The starting design is a 126-residue nanobody, set against a cytotoxic translational repressor from a toxin-antitoxin stability system of Cyanobacteriota. Nothing here was tested at the bench: the structures and all effects on binding are predictions.

Target sequence: MTVAHSSTLSSTQYQLLYHRSFLQDLQKLQKKEKSSYETIYRFVFTEFLSLKRLEDLPKLHRLGPEPMFYHFTIGEYLIAIAVMGQIVKFLRILPKPEI

Starting nanobody: QVQLVESGGGSVQAGGSLRLSCAASGNTDSIGTMGWFRQAPGKEREGVAALITLVNITYYADSVKGRFTVSLDNAKNTVYLQMNSLKPEDTALYYCAASRRFRANYLDDPSLYDYWGQGTQVTVSA

In silico complex, binder last:
């Protein structure tokens, strides 16, 4: 097999899906906390498309015992996702717990 | 059980404009993403523009960004593609497509779309 293709992989990016609940959480943020809305919107719908590795997500942690559910942090919010191979599904936007 | 019907294709000189329409009928509440694809003779079908319903977030192929605009009229269950500053290389059969999922910009993978229209021809002469 020849290698010729640096462009092959224009690096297969993750396929992004959005649960309805995630989009509803985002709509609520748009009304209540516009600054957080704009930051999350930009990250999720623009910057995430260029993400090379999930490990680069801020404060990525597994959510519970199941291997497919994670959360990461944007500002004061946790973003819950499911990861299935190259598929990332956005599930919820939740306030960070306080300590 | 969604049907998609395109209209608005035609012939125009370079620099001109056209507006394509895609009317959706059937179980339209199930549609999460709507998009436009095109296929020129001798080329593969390629994504042009897409819109995530509910939040109306839009995506465009680099080749049309700034010239084309996708929009949705919920009252009419109709998605539009406004095409301005048309070029001969925009000549193609244009298809409307819909997915039951809310999807990000995967314009280069037609297999992710569940419903398709019959297509409408756009021809741009020099």
């Amino acid at each position: 097999m020849t290698v010729a293709h640096s462009s092959t992989l224009s690096s297969t990016q993750y396929q992004l899906l959005y649960h309805r609940s995630f989009l509803q959480d985002l709509q609520k943020l748009q009304k209540k906390e516009k600054s957080s809305y704009e930051t999350i919107y930009r990250f999720v719908f623009t910057e995430f498309l260029s993400l090379k590795r999930l490990e680069d997500l801020p404060k990525l942690h597994r959510l519970g015992p199941e291997p497919m559910f994670y959360h990461f942090t944007i500002g004061e919010y946790l973003i819950a996702i499911a990861v299935m191979g190259q598929i990332v599904k956005f599930l919820r936007i939740l306030p960070k717990p306080e300590i | 059980q969604v049907q998609l019907v395109e209209s608005g294709g035609g012939s125009v000189q370079a620099g001109g404009s056209l507006r394509l329409s895609c009317a959706a009928s059937g179980n339209t509440d199930s549609i999460g993403t709507m998009g436009w694809f095109r296929q020129a003779p001798g080329k593969e079908r390629e994504g042009v523009a897409a819109l995530i319903t509910l939040v109306n977030i839009t995506y465009y192929a680099d080749s049309v960004k700034g010239r084309f605009t996708v929009s949705l009229d919920n009252a009419k269950n109709t998605v539009y593609l406004q095409m301005n500053s048309l070029k001969p290389e925009d000549t193609a059969l244009y298809y409307c497509a819909a997915s039951r999922r809310f999807r990000a910009n995967y314009l280069d993978d037609p297999s992710l779309y569940d419903y398709w229209g019959q297509g409408t021809q756009v021809t741009v002469s020099a």

Residues are numbered sequentially along each chain, not by an antibody scheme. In the nanobody's CDR2, I52 rests on target Y18, L54 and V55 lie against the helical residues L23 and Q27, and I57 meets Y41 and F45. CDR3 follows a target strand, with the backbones of F102 and A104 hydrogen-bonded to those of target Y18 and L16. Binder R101 and R103 lean on target L17, and binder Y106 lies along target Y14 to L16. Each candidate makes one change to the current lead, initially this design.

What does L54→F do in CDR2?

Result: Predicted affinity is much lower. Leucine sits against target L23 and Q27, with a backbone hydrogen bond to Q27. The phenylalanine version cannot be placed reliably, perhaps because the ring is too bulky for this helix surface.

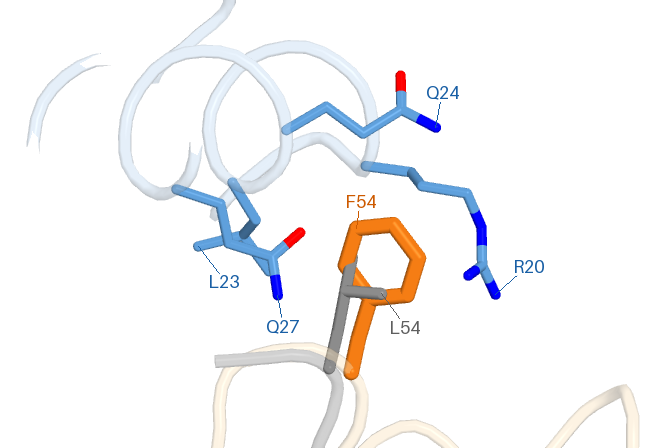
L54→F beside target R20, L23, Q24 and Q27, with the old side chain gray, the new one orange and target residues blue. Throughout, dashed lines are the polar contacts of just the one model drawn; the discussion ignores those that don't recur across predictions.

How does V55→Q fare at the next position?

Result: It ranks far lower. Valine offers a compact nonpolar surface to target L23 and Q27. Glutamine is longer and polar, probably a poor partner for L23, though its position on the target is too uncertain to tell.

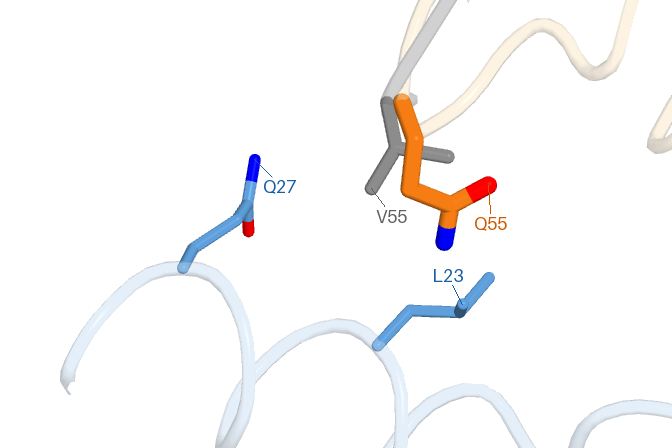
V55→Q, laid onto the earlier design's pose, with target L23 and Q27.

What happens with I57→L, also in CDR2?

Result: The change is computed to be unfavorable. Isoleucine lies against target Y41 and F45, while leucine yields no dependable binding geometry. The two are isomers, so shape may matter here: isoleucine branches at the beta carbon, leucine one carbon farther out.

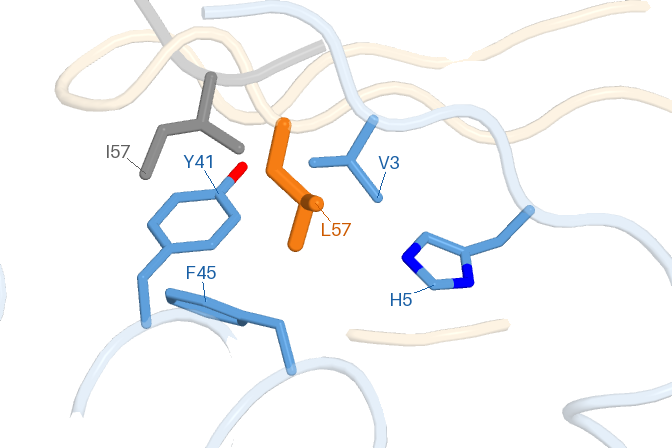
I57→L with target V3, H5, Y41 and F45.

What about an acidic side chain in CDR2, L54→D?

Result: This candidate comes out far behind in the prediction. No trustworthy placement emerges. Aspartate replaces the nonpolar surface facing target L23 with a charge, which is likely costly to shield from water.

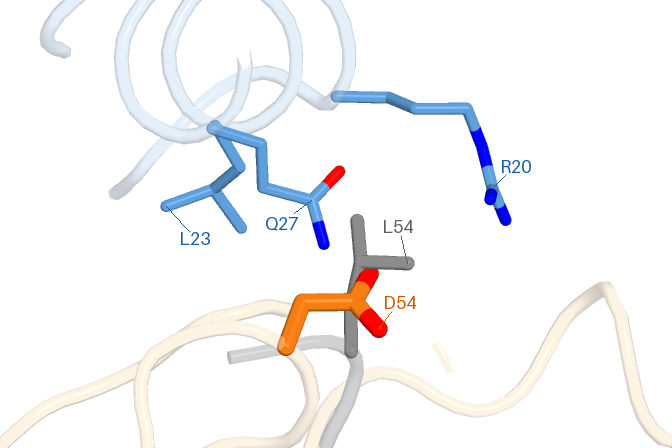
L54→D with target R20, L23 and Q27.

What follows from reversing a charge in CDR3 with R101→E?

Result: Predicted affinity increases, and this candidate becomes the current lead. Arginine rests on target L17 but brings its positive charge close to target K89. Glutamate only grazes L17, so the gain plausibly comes from relieving that repulsion.

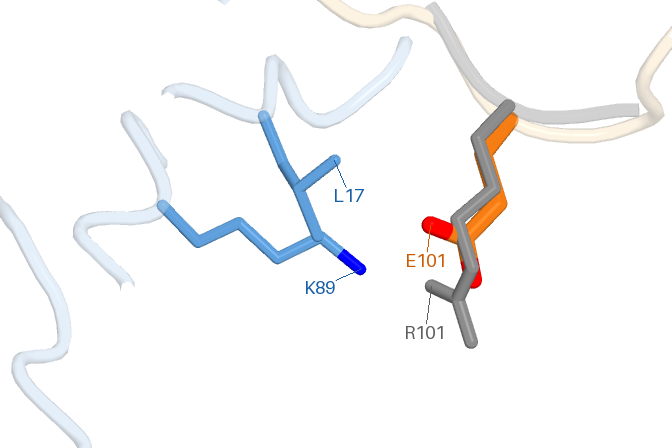
R101→E with target L17 and K89.

What does D29→N do in CDR1?

Result: Predicted affinity is essentially unchanged, and the lead keeps D29. The nanobody settles somewhat differently, but both residues hydrogen-bond to target R20 through the backbone, which may explain why the side-chain charge matters little.

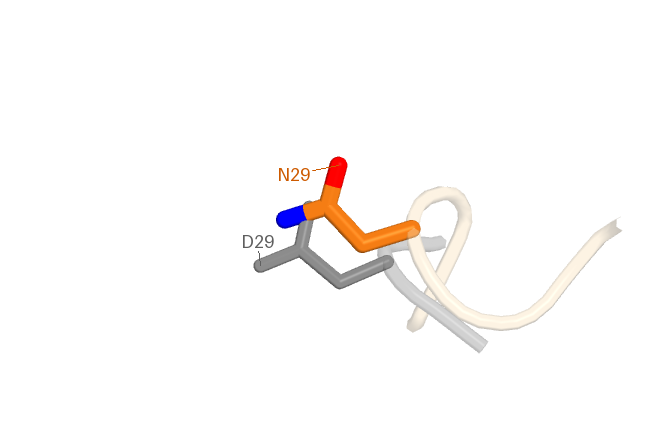
D29→N, with no target residue near enough to be drawn.

How does a basic side chain in CDR2 fare, with L54→R?

Result: Predicted affinity decreases sharply. Leucine's contact with target L23 and backbone bond to Q27 give way to an uncertain complex. With a ring and both charges disfavored, this position appears to need a moderately sized aliphatic residue.

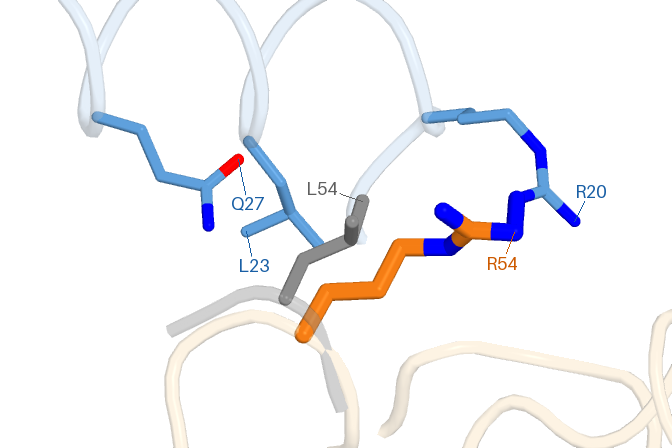
L54→R with target R20, L23 and Q27.

What is the effect of I52→T in CDR2?

Result: The candidate ranks lower. Isoleucine leans on the ring of target Y18, whereas threonine keeps no consistent hold on the target. It is probably too short and polar to supply that hydrophobic contact.

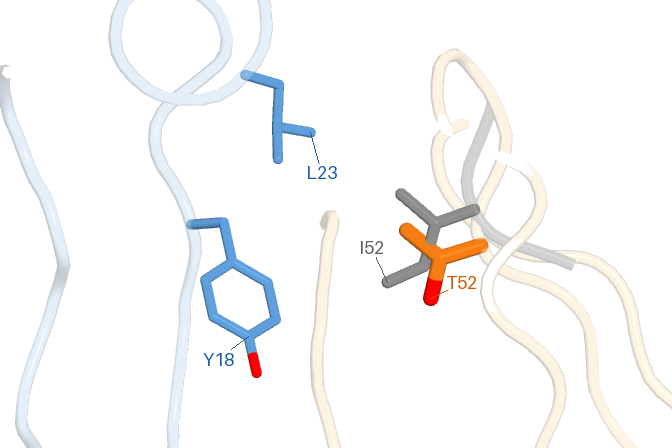
I52→T with target Y18 and L23.

What does the same swap do farther along the loop, as I57→T?

Result: Predicted affinity is much higher, and this is the new lead. Threonine stays against target Y41 and F45 and adds a hydrogen bond to Y41. Binder I52 now reaches F45 as well, and binder Y59 hydrogen-bonds to the F45 backbone. Threonine keeps the beta branch that leucine lacks, and its smaller size and hydroxyl may let the loop seat more closely.

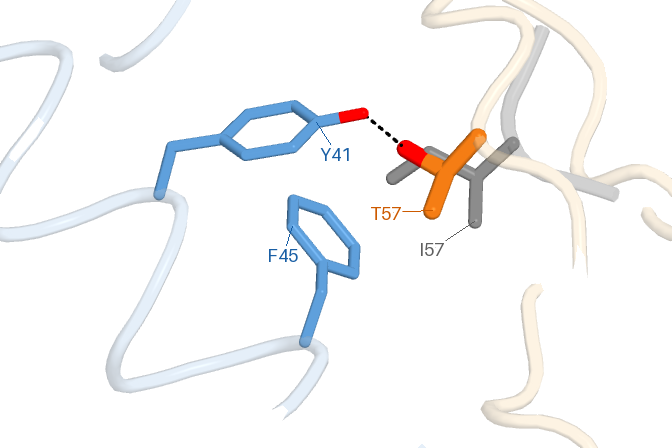
I57→T with target Y41 and F45.

What comes of exchanging rings in CDR3, F102→H?

Result: The change is computed to be strongly unfavorable. Histidine keeps the backbone pairing with target Y18 and still touches Y18 and L23, but loses R20. Binder Y59 also loses its bond to target F45. A smaller, more polar ring seems to fill this site poorly.

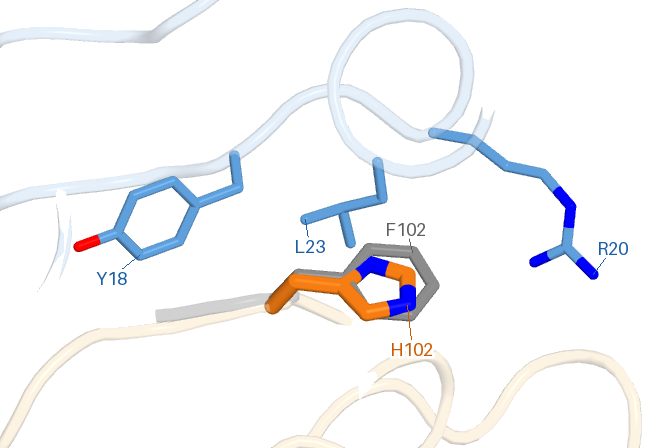
F102→H with target Y18, R20 and L23.

What does L112→A do, late in CDR3?

Result: It comes out about level in the prediction, so L112 stays. Neither side chain engages the target consistently. Binder Y106 loses its hydrogen bond to the backbone of target Q15, at little apparent cost.

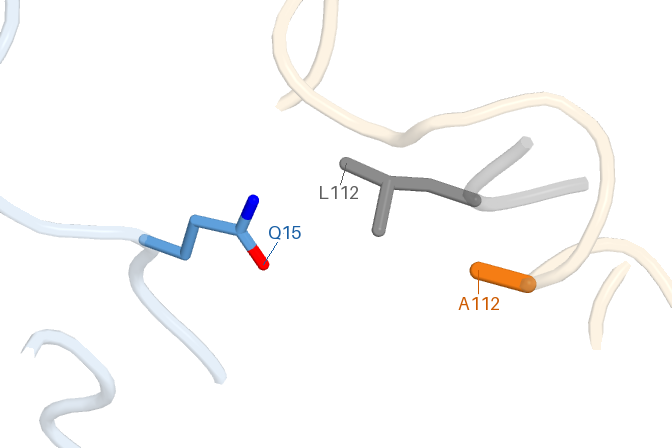
L112→A with target Q15.

What happens when E101→G removes a CDR3 side chain?

Result: Predicted affinity is far lower. Glutamate brushes target L17 and K89, while glycine makes no lasting contact, and the bond from binder Y59 to target F45 disappears. Removing arginine's charge is evidently not enough. A side chain may be needed to cover L17 or to restrain the loop.

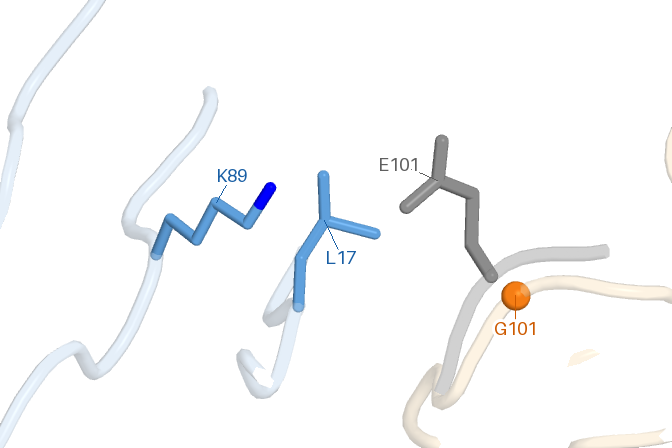
E101→G with target L17 and K89.

How does A104→P fare in the same loop?

Result: It ranks much lower. Proline still touches target L16 and Y18, but alanine's backbone hydrogen bond with L16 is gone. Proline has no amide hydrogen to donate, which likely disrupts the strand pairing. The nanobody repositions, I52 and Y59 lose their respective contact and bond with target F45, and Y106 loses its bond to target Q15.

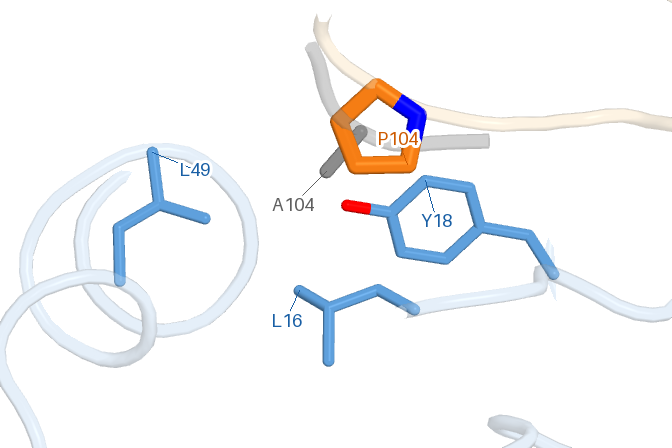
A104→P with target L16, Y18 and L49.

What is the effect of Y106→G, also in CDR3?

Result: This candidate comes out ahead in the prediction and becomes the lead. Tyrosine lies against target Q15 and hydrogen-bonds to its backbone, whereas glycine has no persistent contact. The contacts do not explain the gain, though glycine might ease strain in the loop.

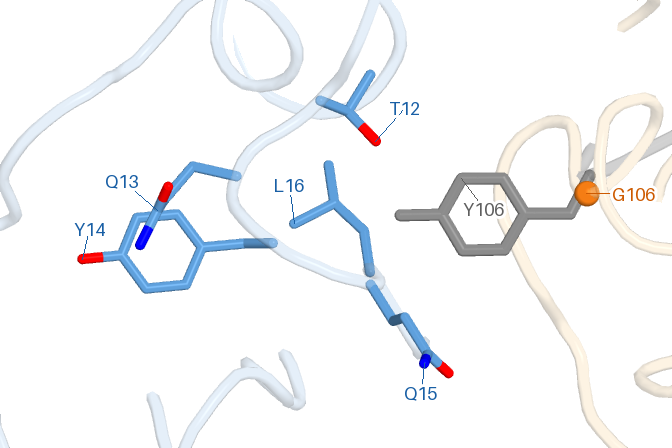
Y106→G with target residues T12 through L16.

What does a larger side chain do in CDR2, with I52→F?

Result: Predicted affinity decreases steeply. Phenylalanine touches target Y18 and F45 as isoleucine does, and new hydrogen bonds link binder N56 to target Y41 and binder R103 to target Q15. However, binder T57 no longer rests on Y41, Y59 loses its bond to F45, and E101 leaves L17. The ring probably displaces its neighbors. Taken with the threonine result, this suggests a need for a medium-sized hydrophobic residue.

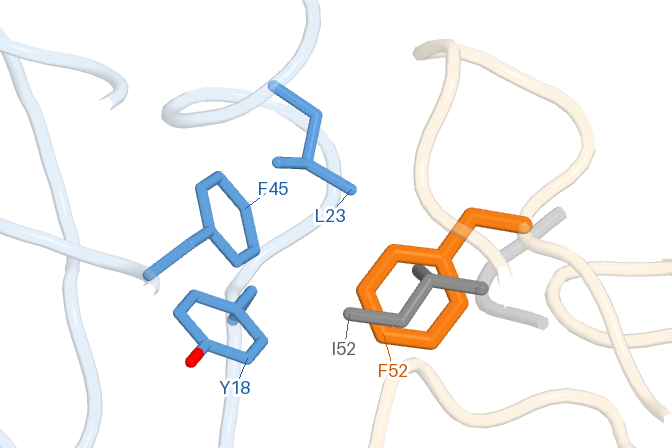
I52→F with target Y18, L23 and F45.

How does D29→N fare in CDR1 of the current lead?

Result: It ranks about the same, and the change is not kept. Either residue only skims target R20. Binder L54 gains a contact with R20, without a clear predicted benefit.

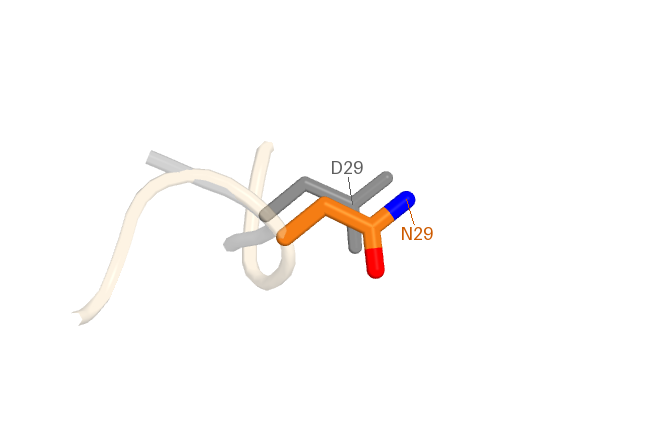
D29→N, shown without target residues because none lies close enough.

What about an aliphatic side chain in CDR3, F102→L?

Result: The change is computed to be highly unfavorable. Leucine retains the backbone pairing with target Y18 and touches Y18, R20 and L23. The losses lie elsewhere: binder I52 parts from target F45, Y59 loses its bond there, and E101 leaves L17. Since histidine also falls short, a broad nonpolar ring may be what holds both loops in position.

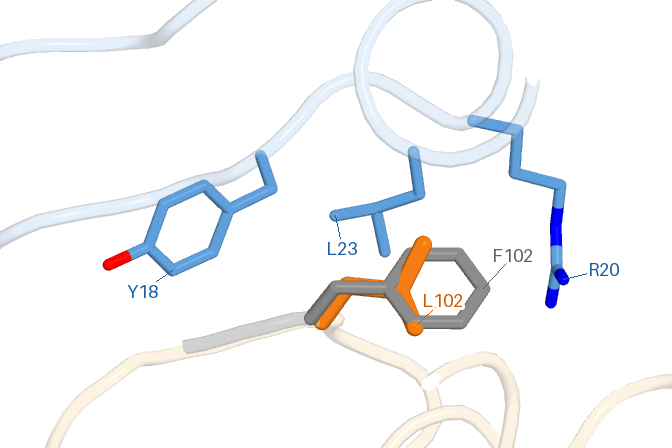
F102→L with target Y18, R20 and L23.

What does E101→Y do in CDR3?

Result: Predicted affinity holds about steady, so E101 remains. Both side chains rest on target L17. A negative charge therefore seems unnecessary. The variants here together suggest a need for a side chain that reaches L17 without putting positive charge near K89.

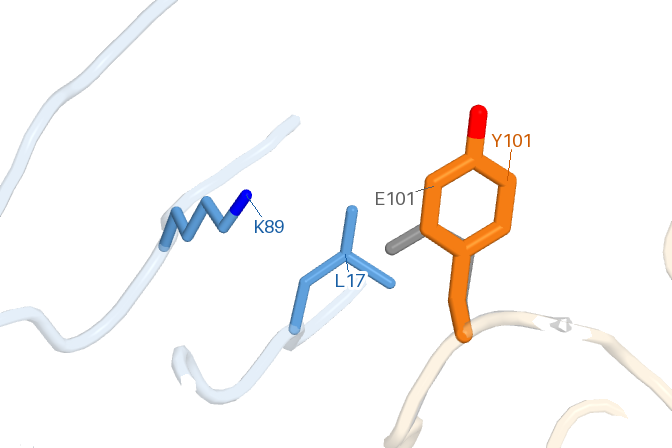
E101→Y with target L17 and K89.

The best design overall carries I57→T, R101→E and Y106→G. It ranks far higher than the start, and its interface is predicted with confidence.

Final nanobody: QVQLVESGGGSVQAGGSLRLSCAASGNTDSIGTMGWFRQAPGKEREGVAALITLVNTTYYADSVKGRFTVSLDNAKNTVYLQMNSLKPEDTALYYCAASREFRANGLDDPSLYDYWGQGTQVTVSA

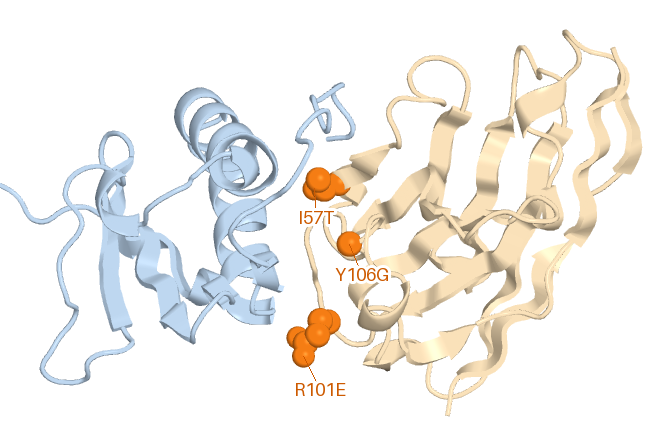
The final complex, with the target pale blue, the binder pale orange and side chains that differ from the start as orange spheres.

The predictions favor a binder that engages both the target's strand and its helices. Along the strand, they favor backbone hydrogen bonds from binder F102 and A104 to target Y18 and L16, with phenylalanine at 102 spanning Y18, R20 and L23, and no proline at 104. At 101, glutamate or tyrosine suits target L17, while glycine, or arginine with its charge near K89, is disfavored. Glycine is preferred to tyrosine at 106, and the changes tried at 29 and 112 matter little.

In CDR2, the predictions favor closely fitted aliphatic residues: I52 against target Y18 and F45, L54 against L23, and V55 against L23 and F45. Small, beta-branched T57 hydrogen-bonds to target Y41, while binder Y59 lies on F45 and L49 and bonds to the F45 backbone, a link lost in several much lower-ranked candidates. The substitutions to avoid are phenylalanine at 52 or 54, threonine at 52, a charge at 54, glutamine at 55 and leucine at 57.